The surface this nanobody covers runs from the edge of a short strand, across a partly hydrophobic patch, to helices bearing glutamates and arginines. It belongs to a phosphoribosyltransferase domain-containing protein from Candidatus Melainabacteria. All structures and binding outcomes here are computed, and none has been tested experimentally.

Target: MKFLDRATAGRRLAKVVSERKKTFPSGQDGSGEIIVVGLPRGGVPVAFEVAKSLNCPLEIITSKKLSYPGQPEYAIGAVSSDGFVVLNPNIPQTSDWQDYVDGERKRLRKETLANEERLYRLAGRERCTKYDGKCVIIVDDGIATGMTAIAAIETARARGAAAVYLAAPVICRESFFELNEHCNGLIACEVPEVFESVGYYYVNFQQTLDDEVVEALREKLPPVHNHAVRKSSVNSIG

Starting nanobody: QVQLQESGGGLVQPGGSLRLSCAASGTISSSPSMGWYRQAPGKERELVASISKSGYKAYAESVEGRFTISRDNVKNTLYLQMNSLKPEDTAMYYCRDYKSMSWGQGTQVTVSS

The two are predicted to dock like this:
């Protein structure tokens, strides 16, 4: 099966998410409130369709893959805009491993944070990094290995998320089992055993442009509601 | 409901080491991902490290290379090995079971010369 494009895949994913949200934890402290978080760039058009369908806030989390020394195509982990490093435990370490990882983390964090802030600035909207008590749905256009998704999951938790779900129109079956250990649940339209690439599942899979991300962030969706902290305003039941 | 109890905190000099433990009263196998958080006075609680059942690990930038998270599923115990401790690591440390969303009561780590 192939999706026509990311928007079409997003609308199909939104239907699956809408059914699955019936099983999401609900609570009295806003734990049932949903934030949709898109992974730029390709995940954002998909996330927008999900957020629109649910009438939920849309945010983004940026991350970049961390590559093996001297091998830019060999991904060994990811670094998020909040500086979280996710490393594959099965990668052989070199003698300079810690210095290499530390240097790449600092460089990649700076790049991802600058890009995240720039996208919000271009959209003319406030960046929300406080997800306290929220149910976060992280959305990508497809997931092969999932290292950037894991980095985003950890970032959502660091931002206070009560629960974190991962959603994509297509998720590699092998990665599905691994990723299920990193979040509260996975949501997909397709989970193929034989996985070519994310683009194989799309008729139109052109690179998503920054303008498309900016346009999605500008749309009239609800903002994230974070109540002012009222520590002394506890309810008296009695 | 999973009950979590942290231990192993204490007072240590800069450059020193501590090993934190988190004992779970329920089966740890029903909690595929767990993490350590910390909260310094006047600051918000922050994620420090997390680990999946299969051993996939994630670390906050501030602790990468100094802290190591691990788990023992037979003993139902989560660990945090903290090396090269700095004064800014001073905080109450909490473990969390992401599936049940339970928190422990915390163990204090103080790094002071």
């Amino acid at each position: 099966m192939k999706f026509l494009d990311r928007a079409t895949a997003g609308r199909r994913l939104a239907k699956v998410v809408s059914e699955r949200k019936k099983t999401f934890p609900s609570g009295q402290d806003g734990s049932g409130e949903i934030i949709v978080v898109g992974l730029p760039r390709g995940g954002v058009p998909v996330a927008f369709e999900v957020a629109k369908s649910l009438n939920c806030p849309l945010e983004i989390i940026t991350s970049k893959k961390l590559s093996y020394p001297g091998q830019p195509e060999y991904a060994i982990g990811a670094v998020s805009s909040d500086g979280f490093v996710v490393l594959n435990p099965n990668i052989p370490q070199t003698s300079d491993w810690q210095d290499y990882v530390d240097g790449e983390r600092k460089r990649l964090r700076k790049e991802t944070l600058a890009n995240e802030e720039r996208l919000y600035r271009l959209a003319g909207r406030e960046r929300c990094t406080k997800y306290d008590g929220k149910c976060v749905i992280i959305v990508d256009d497809g997931i092969a290995t999932g290292m950037t998704a894991i980095a985003a999951i950890e970032t959502a938790r660091a931002r206070g998320a009560a629960a974190v779900y991962l959603a994509a129109p297509v998720i590699c079956r092998e990665s599905f089992f691994e990723l299920n250990e990193h979040c509260n649940g996975l949501i997909a339209c397709e989970v193929p055993e034989v996985f070519e690439s994310v683009g194989y599942y799309y008729v139109n899979f052109q690179q998503t442009l920054d303008d498309e991300v900016v346009e999605a962030l500008r749309e009239k969706l609800p903002p994230v509601h974070n109540h002012a902290v009222r520590k002394s305003s506890v309810n008296s039941i009695g | 409901q999973v009950q979590l109890q942290e231990s192993g905190g204490g007072l240590v000099q800069p450059g020193g080491s501590l090993r934190l433990s988190c004992a779970a009263s329920g089966t740890i196998s029903s909690s595929p991902s767990m993490g350590w958080y910390r909260q310094a006075p006047g600051k918000e609680r922050e994620l420090v490290a997390s680990i999946s059942k299969s051993g996939y690990k994630a670390y906050a930038e501030s602790v990468e290379g100094r802290f190591t998270i691990s788990r023992d599923n037979v003993k139902n115990t989560l660990y945090l090995q903290m090396n090269s401790l700095k004064p800014e690591d001073t905080a109450m440390y909490y473990c969390r079971d992401y599936k049940s969303m339970s928190w422990g009561q915390g163990t204090q780590v103080t790094v002071s010369s």

Residues are numbered sequentially, without an antibody numbering scheme. Substitutions are always in the binder, and each variant is compared with the parent sequence, the best design so far.

Q: Does S50D+S52N+G55E bind better or worse than the parent sequence?

A: Much worse, by prediction, with no reliable pose. In the parent's CDR2, S50 hydrogen-bonds to the target's E154, S52 rests on its H182, and G55 grazes its P89. Adding negative charge, especially beside E154, plausibly causes repulsion.

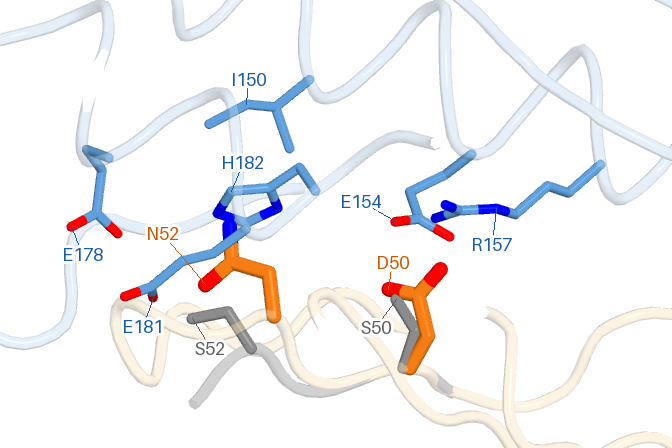
S52N and S50D on the parent's pose near target E154, E181 and H182, with old side chains gray, new ones orange and target residues blue. Each close-up shows one of several predicted models, with close polar atoms joined by dashes; only those that persist from model to model count as bonds in the text.

Q: What is the verdict on S50G+Y56L+Y98T: tighter, looser or the same?

A: Far looser in the model, which cannot place it confidently. Glycine removes the hydroxyl that bonded to target E154. Smaller side chains also replace Y56, which lay against target P89, I150 and H182, and CDR3's Y98, which leaned on target R157. Any of these losses could matter.

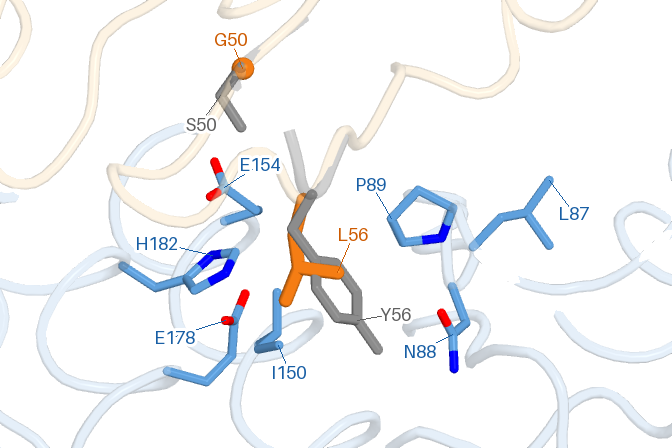
Y56L and S50G on the parent's pose, near target P89, I150, E154 and H182.

Q: Does Y98D+K99N+M101V push affinity up or down?

A: Predicted affinity goes sharply down, and no dependable pose emerges. In CDR3, Y98 touched target R157, K99 brushed target N184, and M101 reached target P25 and A162. Shorter side chains may fail to span those distances.

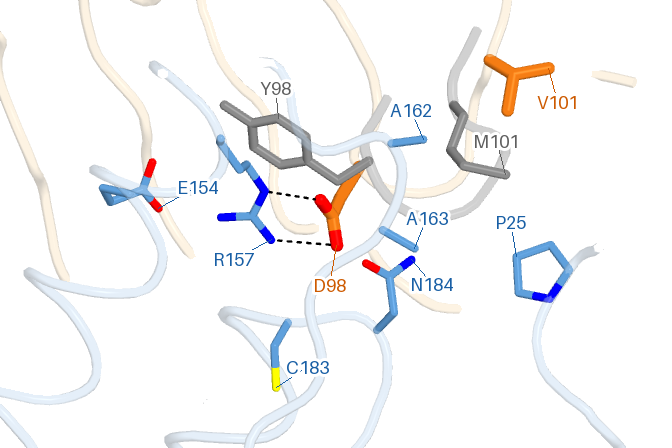
Y98D and M101V with target P25, R157, A162 and N184.

Q: How does binding shift, if at all, with S33Y+Y56E?

A: It shifts steeply downward in the prediction, leaving the pose uncertain. CDR1's small S33, just short of target R157, E181 and H182, becomes bulky. Meanwhile a carboxylate replaces the Y56 ring near target I150 and E178, probably a poor fit for either neighbor.

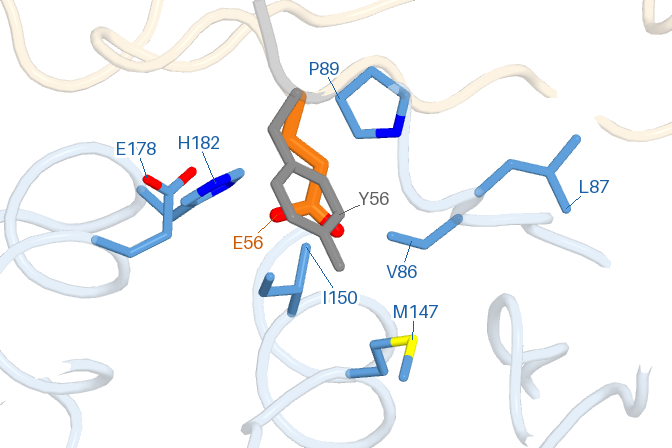
Y56E on the parent's pose, among target P89, I150, E178 and H182.

Q: Is S33K+S54I+K57L bad news for binding?

A: Yes, predicted binding suffers badly, with no convincing pose. S33 and K57 made only glancing contact, but CDR2's S54 hydrogen-bonded to target E178 and, through backbone, E181. Isoleucine has no hydroxyl to offer these acids, which may be part of the cost.

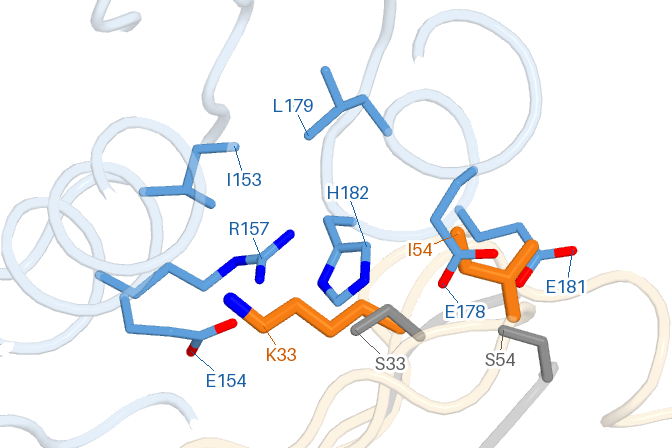
S33K and S54I on the parent's pose, near target E154, E178, E181 and H182.

Q: Would S52T+Y56W bind better or worse?

A: Better; predicted binding improves. T52 keeps the contact with target H182 and adds E181. W56 retains the tyrosine's partners, extends to target V86, L87 and M147, and hydrogen-bonds to E178. A larger ring with an NH donor seems well suited to this hydrophobic pocket with an acidic rim, though T52 may share the credit. Both substitutions enter the parent sequence.

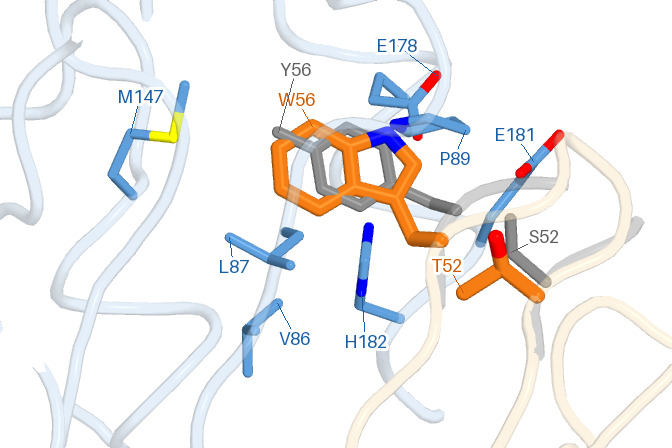
Y56W and S52T with target V86, L87, M147, E178, E181 and H182.

Q: Tighter, looser or the same with W56L+Y98W?

A: Much looser, as modelled, and without a trustworthy pose. Leucine can neither match the tryptophan's spread across the pocket nor donate its hydrogen bond to target E178. The larger ring at 98, beside target R157, may also contribute.

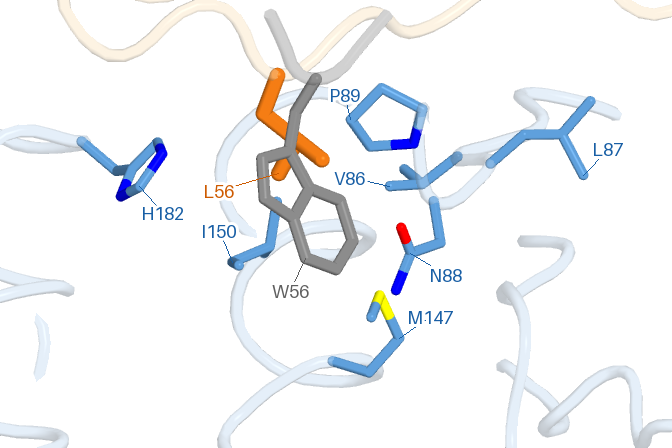
W56L with target V86, L87, P89, M147 and I150.

Q: Which way does S31M+P32V+Y59M move affinity?

A: Up, by a large predicted margin, which the contacts do not explain. CDR1 position 31 still has no stable partner, V32 touches target E181 as proline did, and CDR2's M59 skims target G83, F84 and V85 as tyrosine did. Replacing proline might let CDR1 settle differently. All three are carried forward.

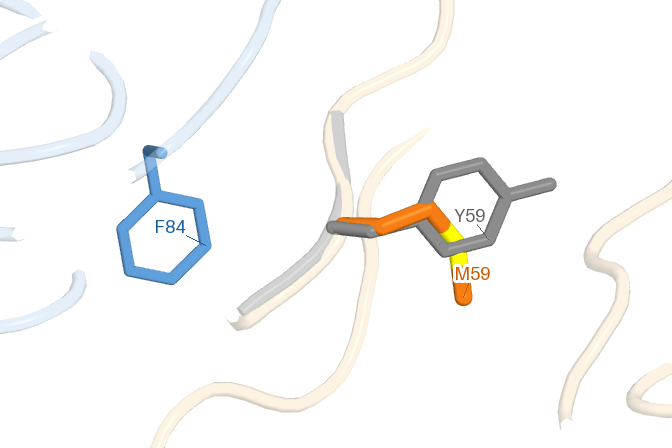
Y59M beside target F84.

Q: Does binding shift with S33N+A58G?

A: It shifts downward in the model. N33 gains a hydrogen bond to the backbone of target H182. In CDR2, G58 gives up alanine's contact with target E154 and only brushes the F84 to V86 strand. The new bond evidently does not secure an overall gain.

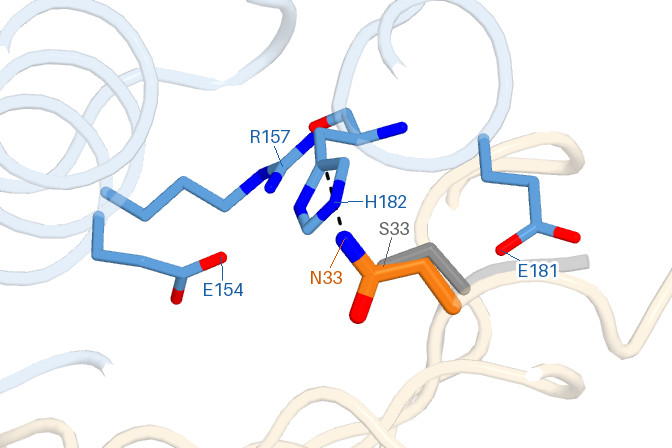
S33N with target E154, R157, E181 and H182.

Q: Should we worry about S33N+K57T+K99R?

A: Yes, computed binding drops. N33 again bonds to target H182. T57 preserves the backbone pairing that K57 now makes with target L87, and R99 preserves K99's bonds to the backbone of target N180 and C183. No lost contact explains the drop, but N33, shared with the previous variant, is a suspect.

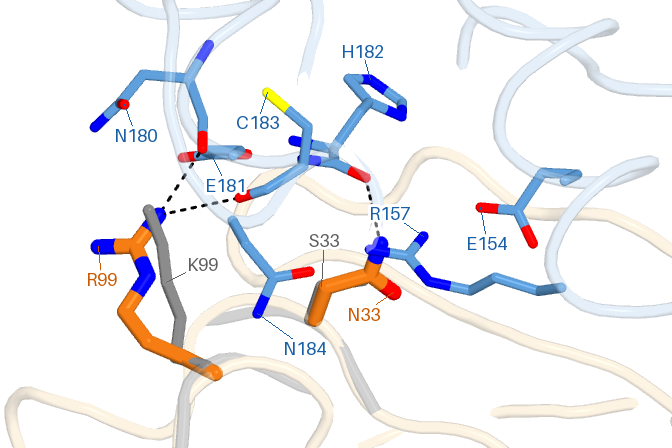
K99R and S33N with target R157, N180, H182 and C183.

Q: How does A58G+M59Y+Y98N compare with the parent sequence?

A: It is predicted to bind better. G58 again lets go of target E154, but the restored Y59 now forms a backbone-to-backbone hydrogen bond with target V85. Perhaps glycine lets the two strands draw closer. N98 keeps the tyrosine's contact with target R157 and its backbone bond to N184.

The gain comes even though framework E44 loses its salt bridge to target K130 and the binder's R96 approaches the like-charged target R157. All three substitutions are kept.

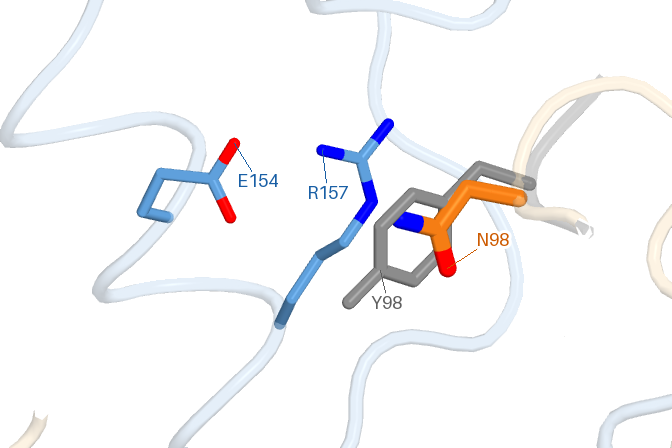
Y98N near target E154 and R157.

Q: What is the call on S50A+T52R+S54R?

A: Far looser, the prediction says, with no settled pose. All three CDR2 hydroxyls disappear: S50 bonded to target E154, while T52 and S54 bonded to target E181. Arginine looks attractive opposite glutamate, but may be too long for sites that short side chains already reach.

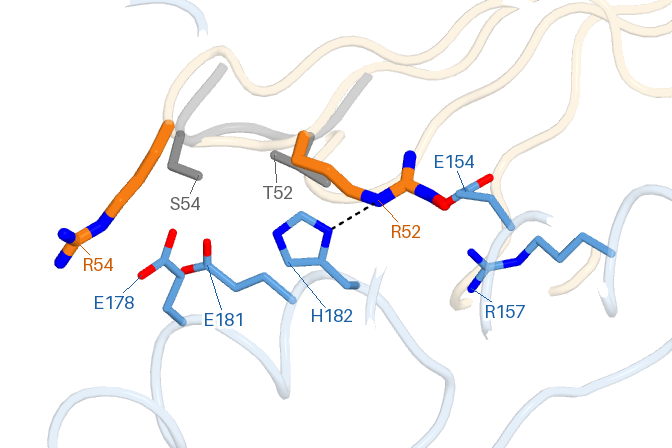
T52R and S54R with target E154, E178, E181 and H182.

Q: Does S33D+G55E+N98Y raise or lower affinity?

A: It lowers predicted affinity greatly. D33 gains a salt bridge to target R157 and a hydrogen bond to H182, but sits near the like-charged E154. E55 rests on target P89, and Y98 repeats asparagine's contacts. Meanwhile W56 loses its bond to target E178 and S54 its backbone bond to E181, suggesting that the added acids unsettle CDR2.

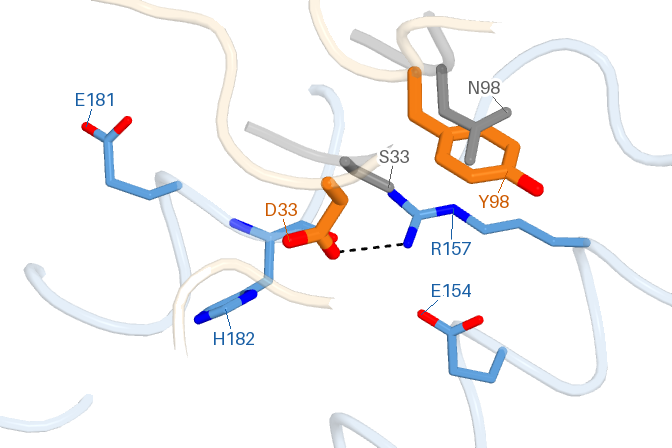
S33D and N98Y with target E154, R157, E181 and H182.

Q: Where does binding go with S33K+Y59W+K99V?

A: A long way downward, as computed. K33 forms a salt bridge with target E154, and W59 keeps its backbone bond while adding packing on target V85, L87 and V101. However, V99 abandons lysine's bonds to target N180 and C183, and S54's backbone bond to target E181 goes too. These losses may outweigh the additions.

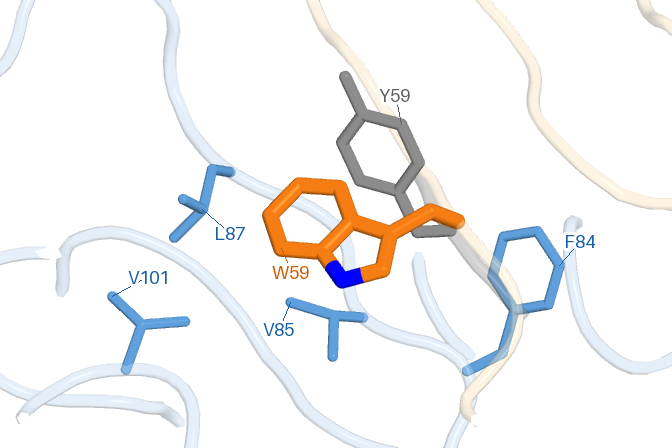
Y59W with target F84, V85, L87 and V101.

Q: Is V32P+K57T+N98Y good or bad news?

A: Bad news: modelled binding falls heavily. T57 and Y98 keep their predecessors' contacts, but P32 slips off target E181, and S54 loses both its bonds to that residue. New E181 contacts from the binder's S33 and K53 apparently do not compensate. The result fits a preference for valine at 32 without isolating it.

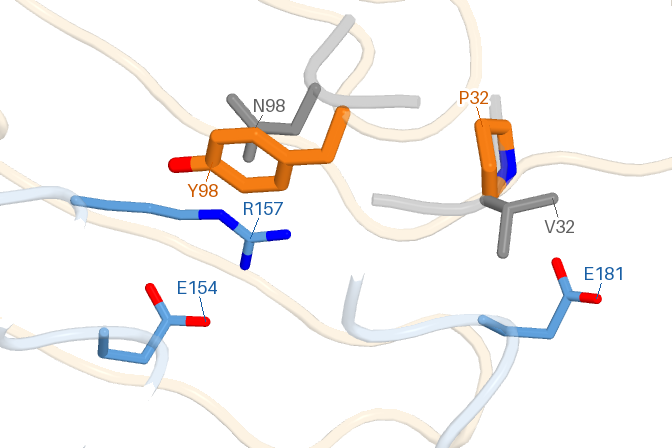
N98Y and V32P with target E154, R157 and E181.

Q: Would W56H+G58M+Y59F improve or weaken binding?

A: It is expected to weaken it greatly. H56 keeps only target H182 from the tryptophan's pocket. M58 packs against target V86 and E154, yet the backbone bonds from binder positions 57 and 59 to target L87 and V85 both vanish. Methionine may be wedging the strands apart.

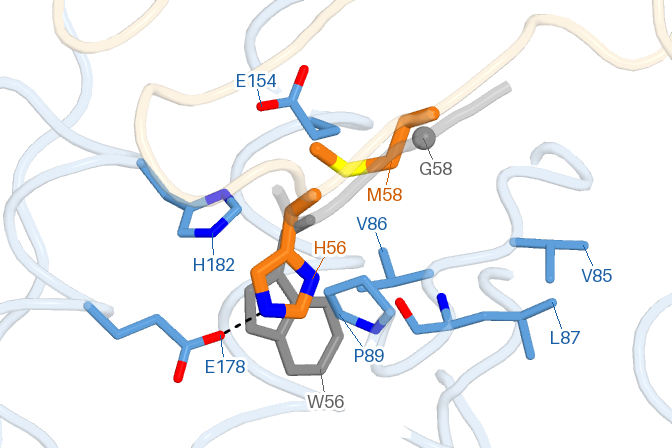
W56H and G58M with target V85, V86, L87, E154 and H182.

The best design overall carries S31M+P32V+S52T+Y56W+A58G+Y98N, with position 59 back at tyrosine. Its modelled interface is confident, and its predicted binding is far better than at the start.

Final nanobody: QVQLQESGGGLVQPGGSLRLSCAASGTISSMVSMGWYRQAPGKERELVASITKSGWKGYAESVEGRFTISRDNVKNTLYLQMNSLKPEDTAMYYCRDNKSMSWGQGTQVTVSS

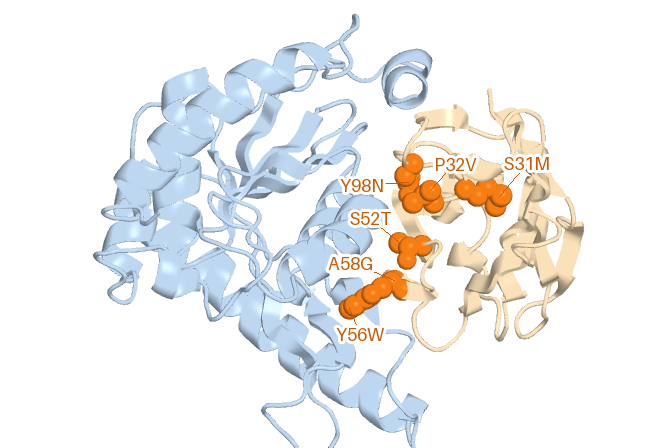
The final complex, with the target pale blue, the binder pale orange and side chains that differ from the start as orange spheres.

So what does this target want? Substitutions always came in groups, so preferences at single positions are inferences, but the predictions favor an interface centered on CDR2. Tryptophan at 56 fills the pocket lined by target V86, L87, P89, M147 and I150 and bonds to E178. Short hydroxyl side chains at 50, 52 and 54 meet target E154 and E181. Glycine at 58, alongside tyrosine at 59, appears to leave room for backbone pairing with target V85 and L87.

Around that center, the predictions favor valine at 32, asparagine at 98 and a long, basic side chain at 99 that reaches the backbone of target N180 and C183. In the framework, L47 and A60 cover target F84, while E61 and E64 pair with target R105.

They argue against shrinking 56, adding bulk at 58, crowding the CDR2 hydroxyl sites with charged residues, or replacing S33. Every variant that changed 33 fared worse in the model, even when it gained a salt bridge or hydrogen bond.